# Shaping a minibinder for a HAD-IA family hydrolase

A cysteine, set among leucine and proline side chains, marks a nonpolar patch on our target, a HAD-IA family hydrolase from Weeksellaceae. An arginine borders the patch, and a lysine-bearing helix forms another part of the site. The structures and binding effects described here all come from computation, and none is an experimental observation.

Target sequence: MQKYILWDLDGTIVNSEDPAFKGHIFETACRKTGMVFNLSEQQYIGHTGKEVYKSVLQSNGIYDYANLEDGFNIWEDHAVRCLKENIAKVLPRDNVVDLWNYFHEIGIRQAVVTSSYEDIAIQYLKNIKIYEKCVSITSLDQVTRPKPDPEPYQLAMRNLGTEPSFCIAIEDSLSGICSAKSAGIYTIAWLTEGGDHRVEIADEVTTKLSTEMILKGWL

Starting minibinder, 63 residues: MDLPWLVFWGMSEDEFKDMAYASADLLKTLEDFIEFLEDQFVIDFTDEEYEYLEEIYNDEKSK

Here is the predicted structure of the unmutated complex.
């Protein structure tokens, strides 16, 4: 039976959660929309754009959230443009390209399940030269309920014609782990330094991802 | 329960409740459950909201 690895993208495949990279993007979006960017790293790293936008509103003394959809869309447009202008600075996490090459070679199919927009995800994968090994991208623009809802992983499995027992998910965030686990998928938390203790709900937790650890998930 | 901040997220109360039950199923303590949701919605829950969420957590854990 065909086996699949379902990869999170931001913070898992690529180092796009780097505080300097994300801080520049959000500072630019704030400046372009007449707001002050004064968030700590803890307030924006690991958070969605909409979560960050709400924190920005709060830090700027804005608490009436009615009719804010247009404001978010404008702010996000500036953030996305800045991200695209700087996307070449984003690097693969150590070992990830070798892992993708290895699993491609042994016939395990690999897909991406991301809270990023599809065009951004494609560019990340092309820049690190694994796009041609990716059989499917499930992205923010394809779902109604983003992570931590199981929909992104359920949609990915539906598009691949597979089911949880043939899949392993690799995630770096509690939200993504909840999404994959709620979809019934064996989930490996691949952390960087300073991990969230709550990720212990994953089936495996590691700072050093290996082919052996992934292969063990099907046993 | 009246959760007026859900409008920012484009989420119905029923959708929120489904997510809360799924999260309660997975998370090992009430503290982790509350903190996760506060992070997801960028909010400090009121005492009423806390009690509502505690009821969901306890209901899920009793299954």
């Amino acid at each position: 039976m065909q086996k699949y690895i379902l990869w999170d993208l931001d913070g898992t495949i690529v180092n796009s959660e780097d505080p300097a990279f994300k801080g520049h993007i959000f500072e630019t979006a704030c400046r372009k929309t007449g707001m002050v960017f004064n968030l700590s790293e803890q307030q924006y790293i690991g958070h969605t754009g909409k979560e960050v936008y709400k924190s920005v509103l709060q830090s700027n003394g804005i608490y009436d959230y009615a009719n804010l959809e247009d404001g978010f869309n404008i702010w996000e447009d500036h953030a996305v443009r800045c991200l695209k202008e700087n996307i070449a600075k984003v690097l693969p996490r150590d070992n990830v390209v070798d892992l993708w090459n290895y699993f491609h070679e042994i016939g395990i199919r690999q897909a991406v399940v991301t809270s990023s927009y599809e065009d951004i995800a494609i560019q990340y994968l092309k820049n690190i030269k694994i796009y041609e090994k990716c059989v499917s991208i499930t992205s923010l623009d394809q779902v109604t309920r983003p992570k931590p809802d199981p929909e992104p992983y359920q949609l990915a499995m539906r598009n691949l014609g597979t089911e949880p027992s043939f899949c392993i998910a690799i995630e770096d965030s509690l939200s993504g782990i909840c999404s994959a686990k709620s979809a019934g998928i064996y989930t490996i938390a691949w952390l960087t330094e300073g991990g969230d203790h709550r990720v212990e709900i994953a089936d495996e937790v590691t700072t050093k991802l290996s082919t052996e650890m992934i292969l063990k998930g099907w046993l | 329960m009246d959760l007026p901040w859900l409008v920012f997220w484009g989420m119905s109360e029923d959708e929120f409740k489904d997510m809360a039950y799924a999260s309660a199923d997975l998370l090992k303590t009430l503290e982790d459950f509350i903190e996760f949701l506060e992070d997801q919605f960028v909010i400090d829950f009121t005492d009423e909201e806390y009690e509502y969420l505690e009821e969901i957590y306890n209901d899920e854990k009793s299954k």

At the start, binder L26, L27 and F36 cover the patch around target C178, while binder D39 pairs with target R198. Binder F8, W9, F41 and V42 meet the helix carrying target K54. Each mutant is compared with its parent, the best design so far. Substitutions are always in the binder, and every residue mentioned with a number above 42 belongs to the target.

## 1. K28Y and V42T

Are K28Y and V42T a help, a hindrance, or neither for binding? A hindrance, by prediction, so the parent stays. Y28 rests more fully against target E200 and I201 than lysine does. T42 keeps the backbone hydrogen bonds to target K54 and Q58 but loses valine's packing on E51. Trading a methyl for a hydroxyl may be costly here, though either substitution could be responsible.

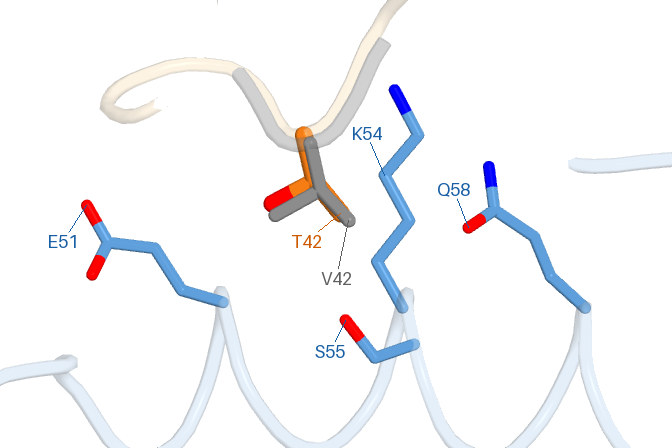
V42T beside target E51, K54, S55 and Q58, with the old side chain gray, the new one orange and target residues blue. In every panel, a dashed line is a polar contact in that particular model; the description keeps to bonds found in a majority of the models.

## 2. A22R, L27F and D39E

Does the mutant with A22R, L27F and D39E show enhanced affinity over the parent? Yes, predicted affinity is enhanced. Where A22 only grazes target S182, R22 forms a salt bridge with D149 and lies against P150. The larger F27 keeps leucine's contacts with target L174 and I201 and adds C178 and R198, while E39 preserves the salt bridge to R198. Charge pairing and fuller packing plausibly both contribute, and all three substitutions carry forward.

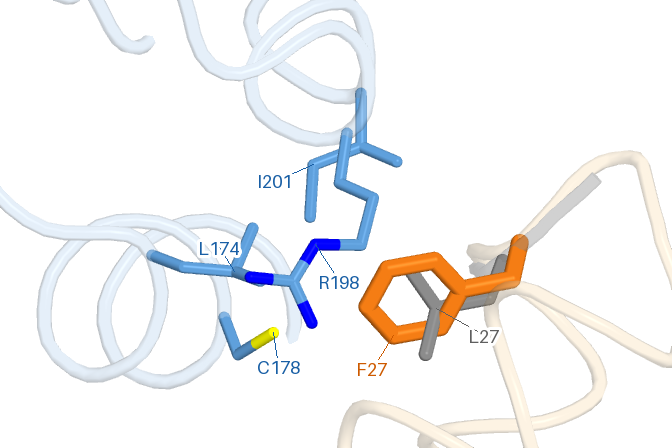
L27F among target L174, C178, R198 and I201.

## 3. G10N and L26V

Would you call G10N with L26V a gain or a loss? A predicted loss, and neither is kept. N10 brushes target K50 and R145, where glycine has no lasting contact. V26 still meets target C178, K181 and I201, but neighboring binder F27 loses C178 and R198. The shorter, branched valine may unsettle the packing next door.

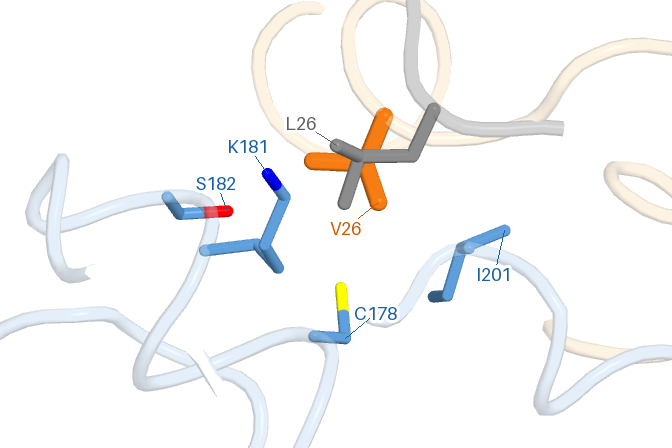
L26V with target C178, K181, S182 and I201.

## 4. M19L and E35Y

Does the mutant with M19L and E35Y retain, exceed or fall short of the parent's binding? It is predicted to fall far short, and is set aside. L19 touches target P148 as methionine does. Y35 settles on target L174 and R198, whereas glutamate only skims R198. Although hydrogen bonds appear elsewhere, binder F27 loses C178 and R198, and binder D32 loses its hydrogen bond to H197. The tyrosine may be crowding its neighbors.

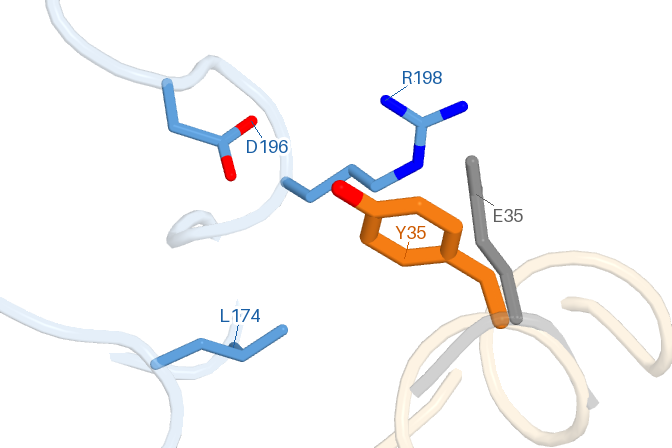
E35Y near target L174, D196 and R198.

## 5. V7A, M19F and E35Q

What is your verdict on V7A, M19F and E35Q: help, hindrance or neither? A large hindrance to modelled binding, so the parent stands. Position 7 still has no stable contact, F19 still meets target P148, and Q35 still skims R198. Binder F27 slips off R198, but that alone hardly explains so large a drop.

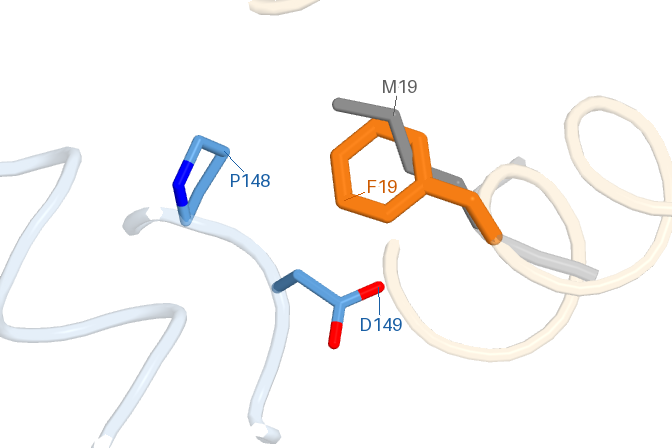
M19F next to target P148 and D149.

## 6. K28H and V42S

Do K28H and V42S enhance affinity? No, computed affinity is diminished, and both are dropped. H28, like lysine, scarcely reaches target E200. S42 gains a hydrogen bond to target S55 but gives up valine's packing on E51 and K54 and its backbone bonds to K54 and Q58. Binder F41 also loses its bond to K54, suggesting that valine helps hold this stretch of backbone in place.

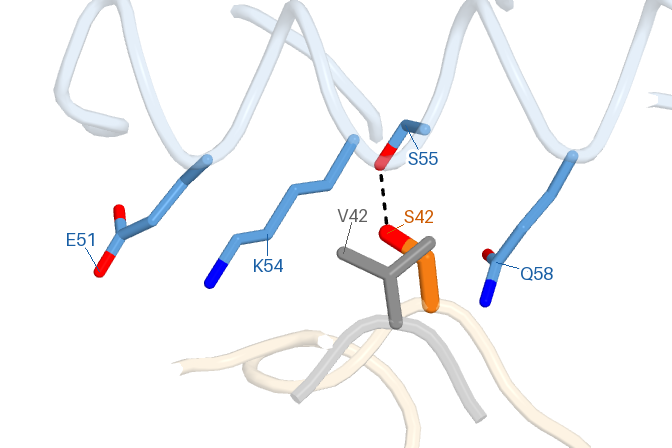
V42S alongside target E51, K54, S55 and Q58.

## 7. M19F and V42G

Is M19F with V42G a gain or a loss, in your view? A heavy predicted loss, leaving the parent in place. The mutant cannot be placed reliably on the target, so its contacts are unknown. In the parent, M19 lies on target P148 and V42 on E51, K54 and S55. Glycine removes the valine side chain and loosens the backbone, but F19 may share the blame.

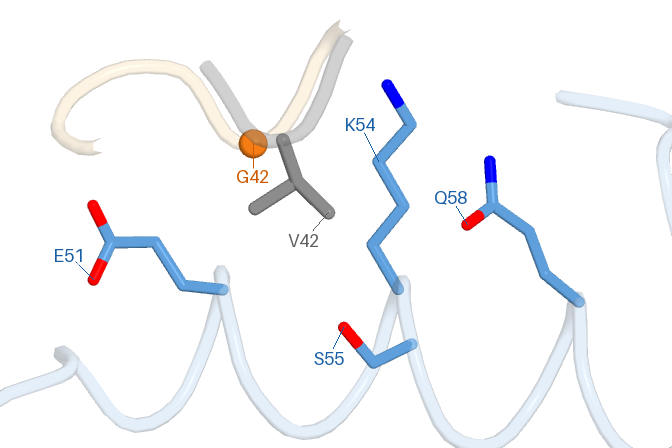
The V42G site with target E51, K54, S55 and Q58.

## 8. F36I and E39L

With F36I and E39L, does binding match, exceed or fall short of the parent's? It falls far short in the prediction, and the pair is discarded. No trustworthy bound arrangement emerges. Isoleucine probably cannot cover target P148, L174 and C178 as the F36 ring does, and leucine lacks the charge for E39's salt bridge to target R198.

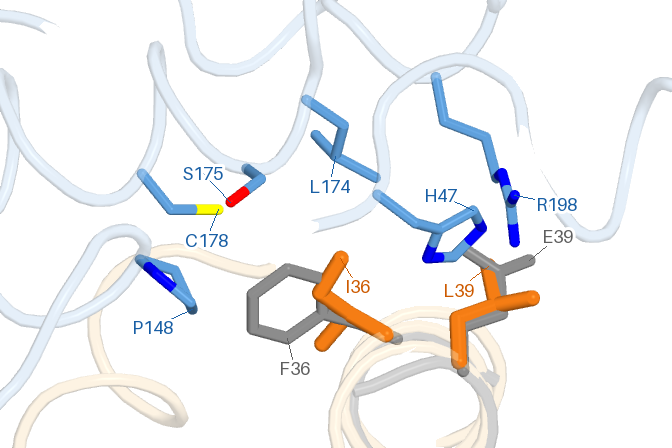
F36I and E39L with target H47, P148, L174, S175, C178 and R198.

## 9. E35R and F36Y

Do E35R and F36Y help, hinder or do neither? They greatly hinder predicted binding, so neither survives. With the mutant's placement uncertain, we can only reason from the parent. Arginine at 35 would bring a positive charge near target R198, and tyrosine at 36 would push a hydroxyl toward the nonpolar P148, L174 and C178.

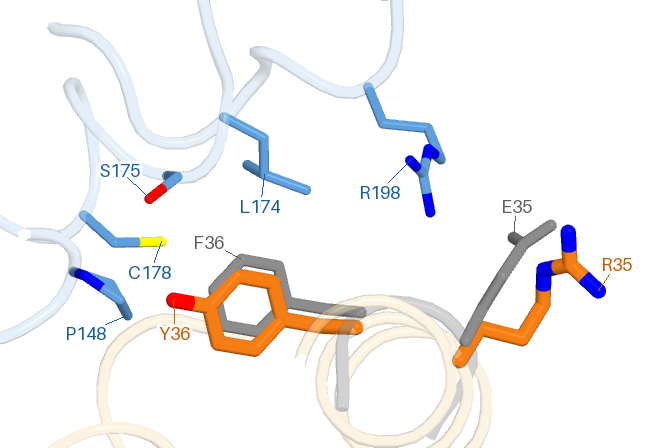
F36Y and E35R with target P148, L174, S175, C178 and R198.

## 10. F8L and F41L

Is affinity enhanced by F8L and F41L? No, it is expected to be much diminished, and the parent remains. L8 keeps target K54 and Y65 and picks up L68, but loses Y53 and K50, including the backbone hydrogen bond. L41 loses its backbone bond to target K54, and binder V42 its bond to Q58. Both binder segments seem less well seated on this helix.

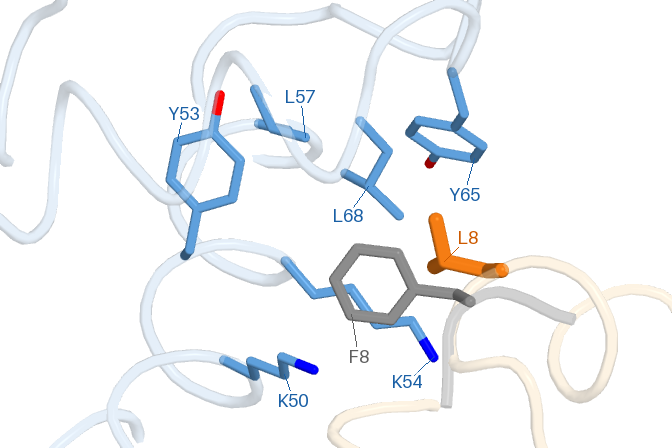
F8L amid target K50, Y53, K54, L57, Y65 and L68.

## 11. E39D and F41W

Would you expect a gain or a loss from E39D with F41W? The prediction is a large loss, so both are left behind. D39 still pairs with target R198, and W41 keeps the backbone bond to K54. Elsewhere, binder M19 leaves target P148, and binder F27 leaves C178 and R198. A shorter acid or a bulkier ring may shift the binder even while local bonds persist.

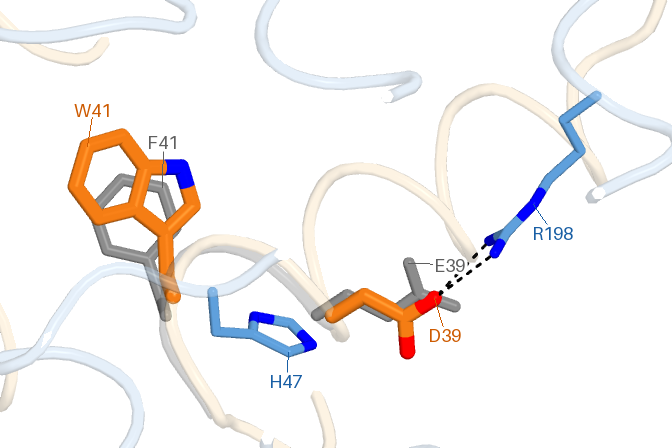
E39D and F41W, shown with target H47 and R198.

## 12. M19Q and F33L

Does the mutant carrying M19Q and F33L retain, exceed or fall short of the parent's binding? It exceeds it, as modelled, and becomes the parent. Q19 touches target P148 more lightly than methionine, and position 33 has no persistent target contact before or after. The contacts do not explain this gain.

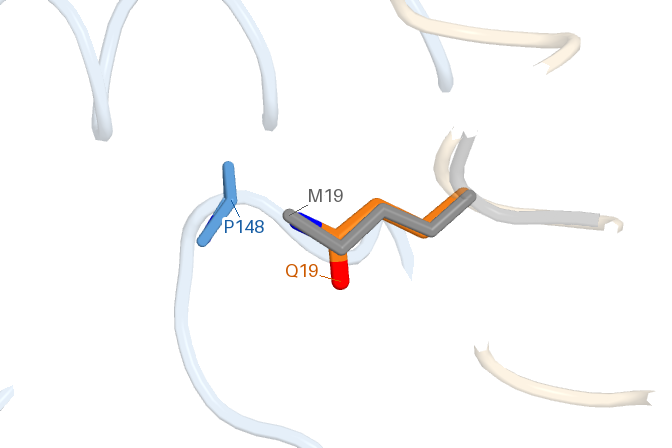
M19Q beside target P148.

## 13. R22N and V42F

How would you judge R22N with V42F: a help or a hindrance? A serious hindrance to computed binding, and neither is adopted. N22 meets target S182 but gives up arginine's salt bridge to D149 and contact with P150. F42 adds target H47 yet loses valine's backbone bonds to K54 and Q58, perhaps because its bulk holds the backbone away.

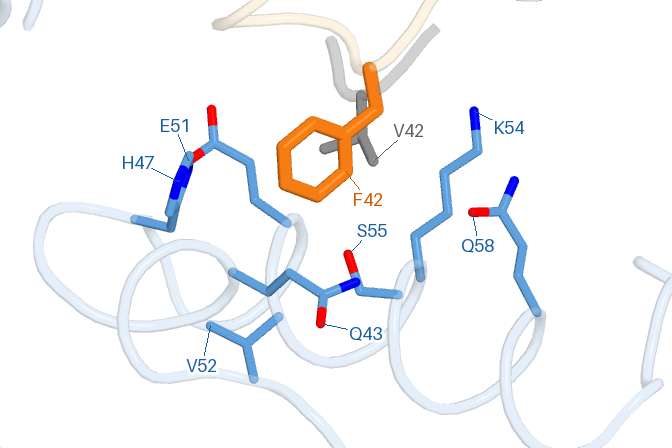
V42F among target Q43, H47, E51, V52, K54, S55 and Q58.

## 14. F8Q and S23L

Do F8Q and S23L raise affinity above the parent's? Yes, predicted affinity rises, and both carry forward. Q8 gives up the ring's packing on target K50, Y53 and K54, but keeps the backbone bond to K50, hydrogen-bonds to K54 and lies against Y65 and L68. L23 reaches target C178, where serine makes no regular contact. Either the polar bond or the added nonpolar cover could account for the gain.

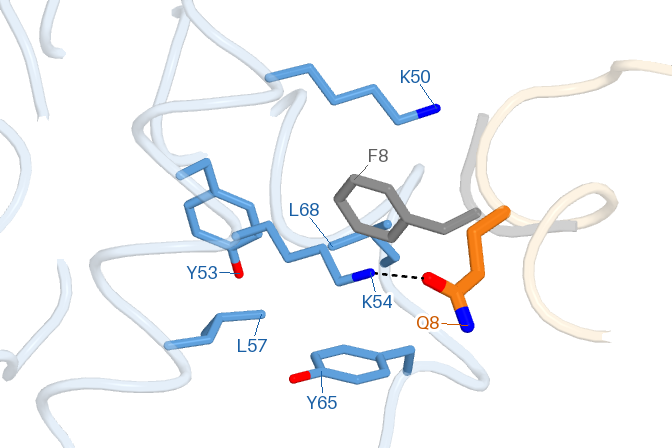
F8Q amid target K50, Y53, K54, L57, Y65 and L68.

## 15. L23V and K28R

Do L23V and K28R amount to a gain or a loss? A large loss in modelled binding, so the parent is unchanged. V23 still touches target C178, while R28 loses lysine's faint contact with E200. Binder F27 parts from target R198, and binder D32 loses its hydrogen bond to H197. Valine is shorter and less suited to helices than leucine, which may disturb this region.

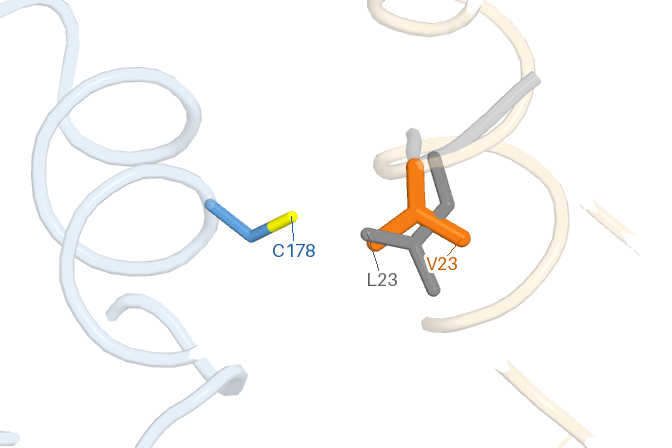
L23V next to target C178.

## 16. L23M, D32E and E39Q

Do L23M, D32E and E39Q leave binding above, level with or below the parent's? Far below, by prediction, and none is kept. M23 maintains contact with target C178, but E32 loses aspartate's hold on H197 and R198. Q39 stays against target H47 and offers R198 a neutral hydrogen bond in place of a salt bridge. Both length and charge may matter around this arginine.

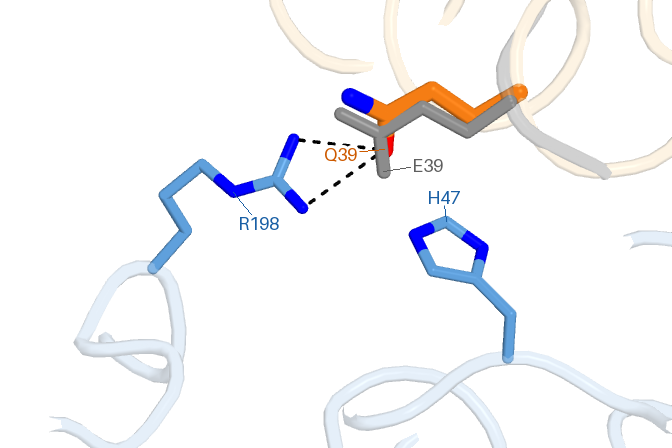
E39Q with target H47 and R198.

## 17. Q8F and F27M

Are Q8F and F27M a help, a hindrance, or neither? Neither, really: predicted binding is about the same, and the parent stays. F8 trades the hydrogen bond to target K54 and contact with L68 for packing on K50 and K54. M27 keeps target L174 but loses C178 and R198. Both substitutions may be tolerated, or their effects may cancel.

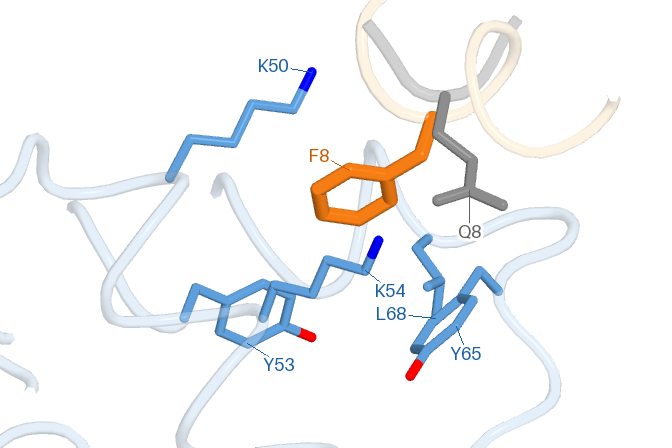
Q8F near target K50, Y53, K54, Y65 and L68.

## What this target wants

The best design overall is mutant 14, predicted to bind far better than the start through a confidently modelled interface. It carries F8Q, M19Q, A22R, S23L, L27F, F33L and D39E.

Final sequence: MDLPWLVQWGMSEDEFKDQAYRLADLFKTLEDLIEFLEEQFVIDFTDEEYEYLEEIYNDEKSK

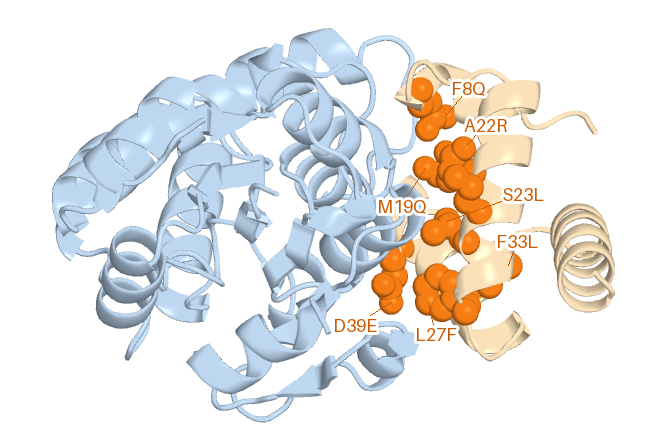
The final complex, with the target pale blue, the binder pale orange and side chains that differ from the start as orange spheres.

Because every mutant combines substitutions, preferences at single positions are inferences. The predictions favor nonpolar cover around target C178, supplied by binder L23, L26, F27 and F36. At the rim they favor complementary polar groups: binder R22 for target D149, the short D32 for H197, and glutamates at 35 and 39, both paired with R198 in the final design.

Along the target's K54 helix, they favor preserving backbone hydrogen bonds from binder positions 8, 41 and 42, with W9 packed alongside. Glutamine or phenylalanine serves at 8, phenylalanine at 41 and valine at 42.

The predictions disfavor combinations that remove the rim's charges, shorten L23 or L26 to valine, or replace F36, F41 or V42, even when the new side chain gains a contact of its own.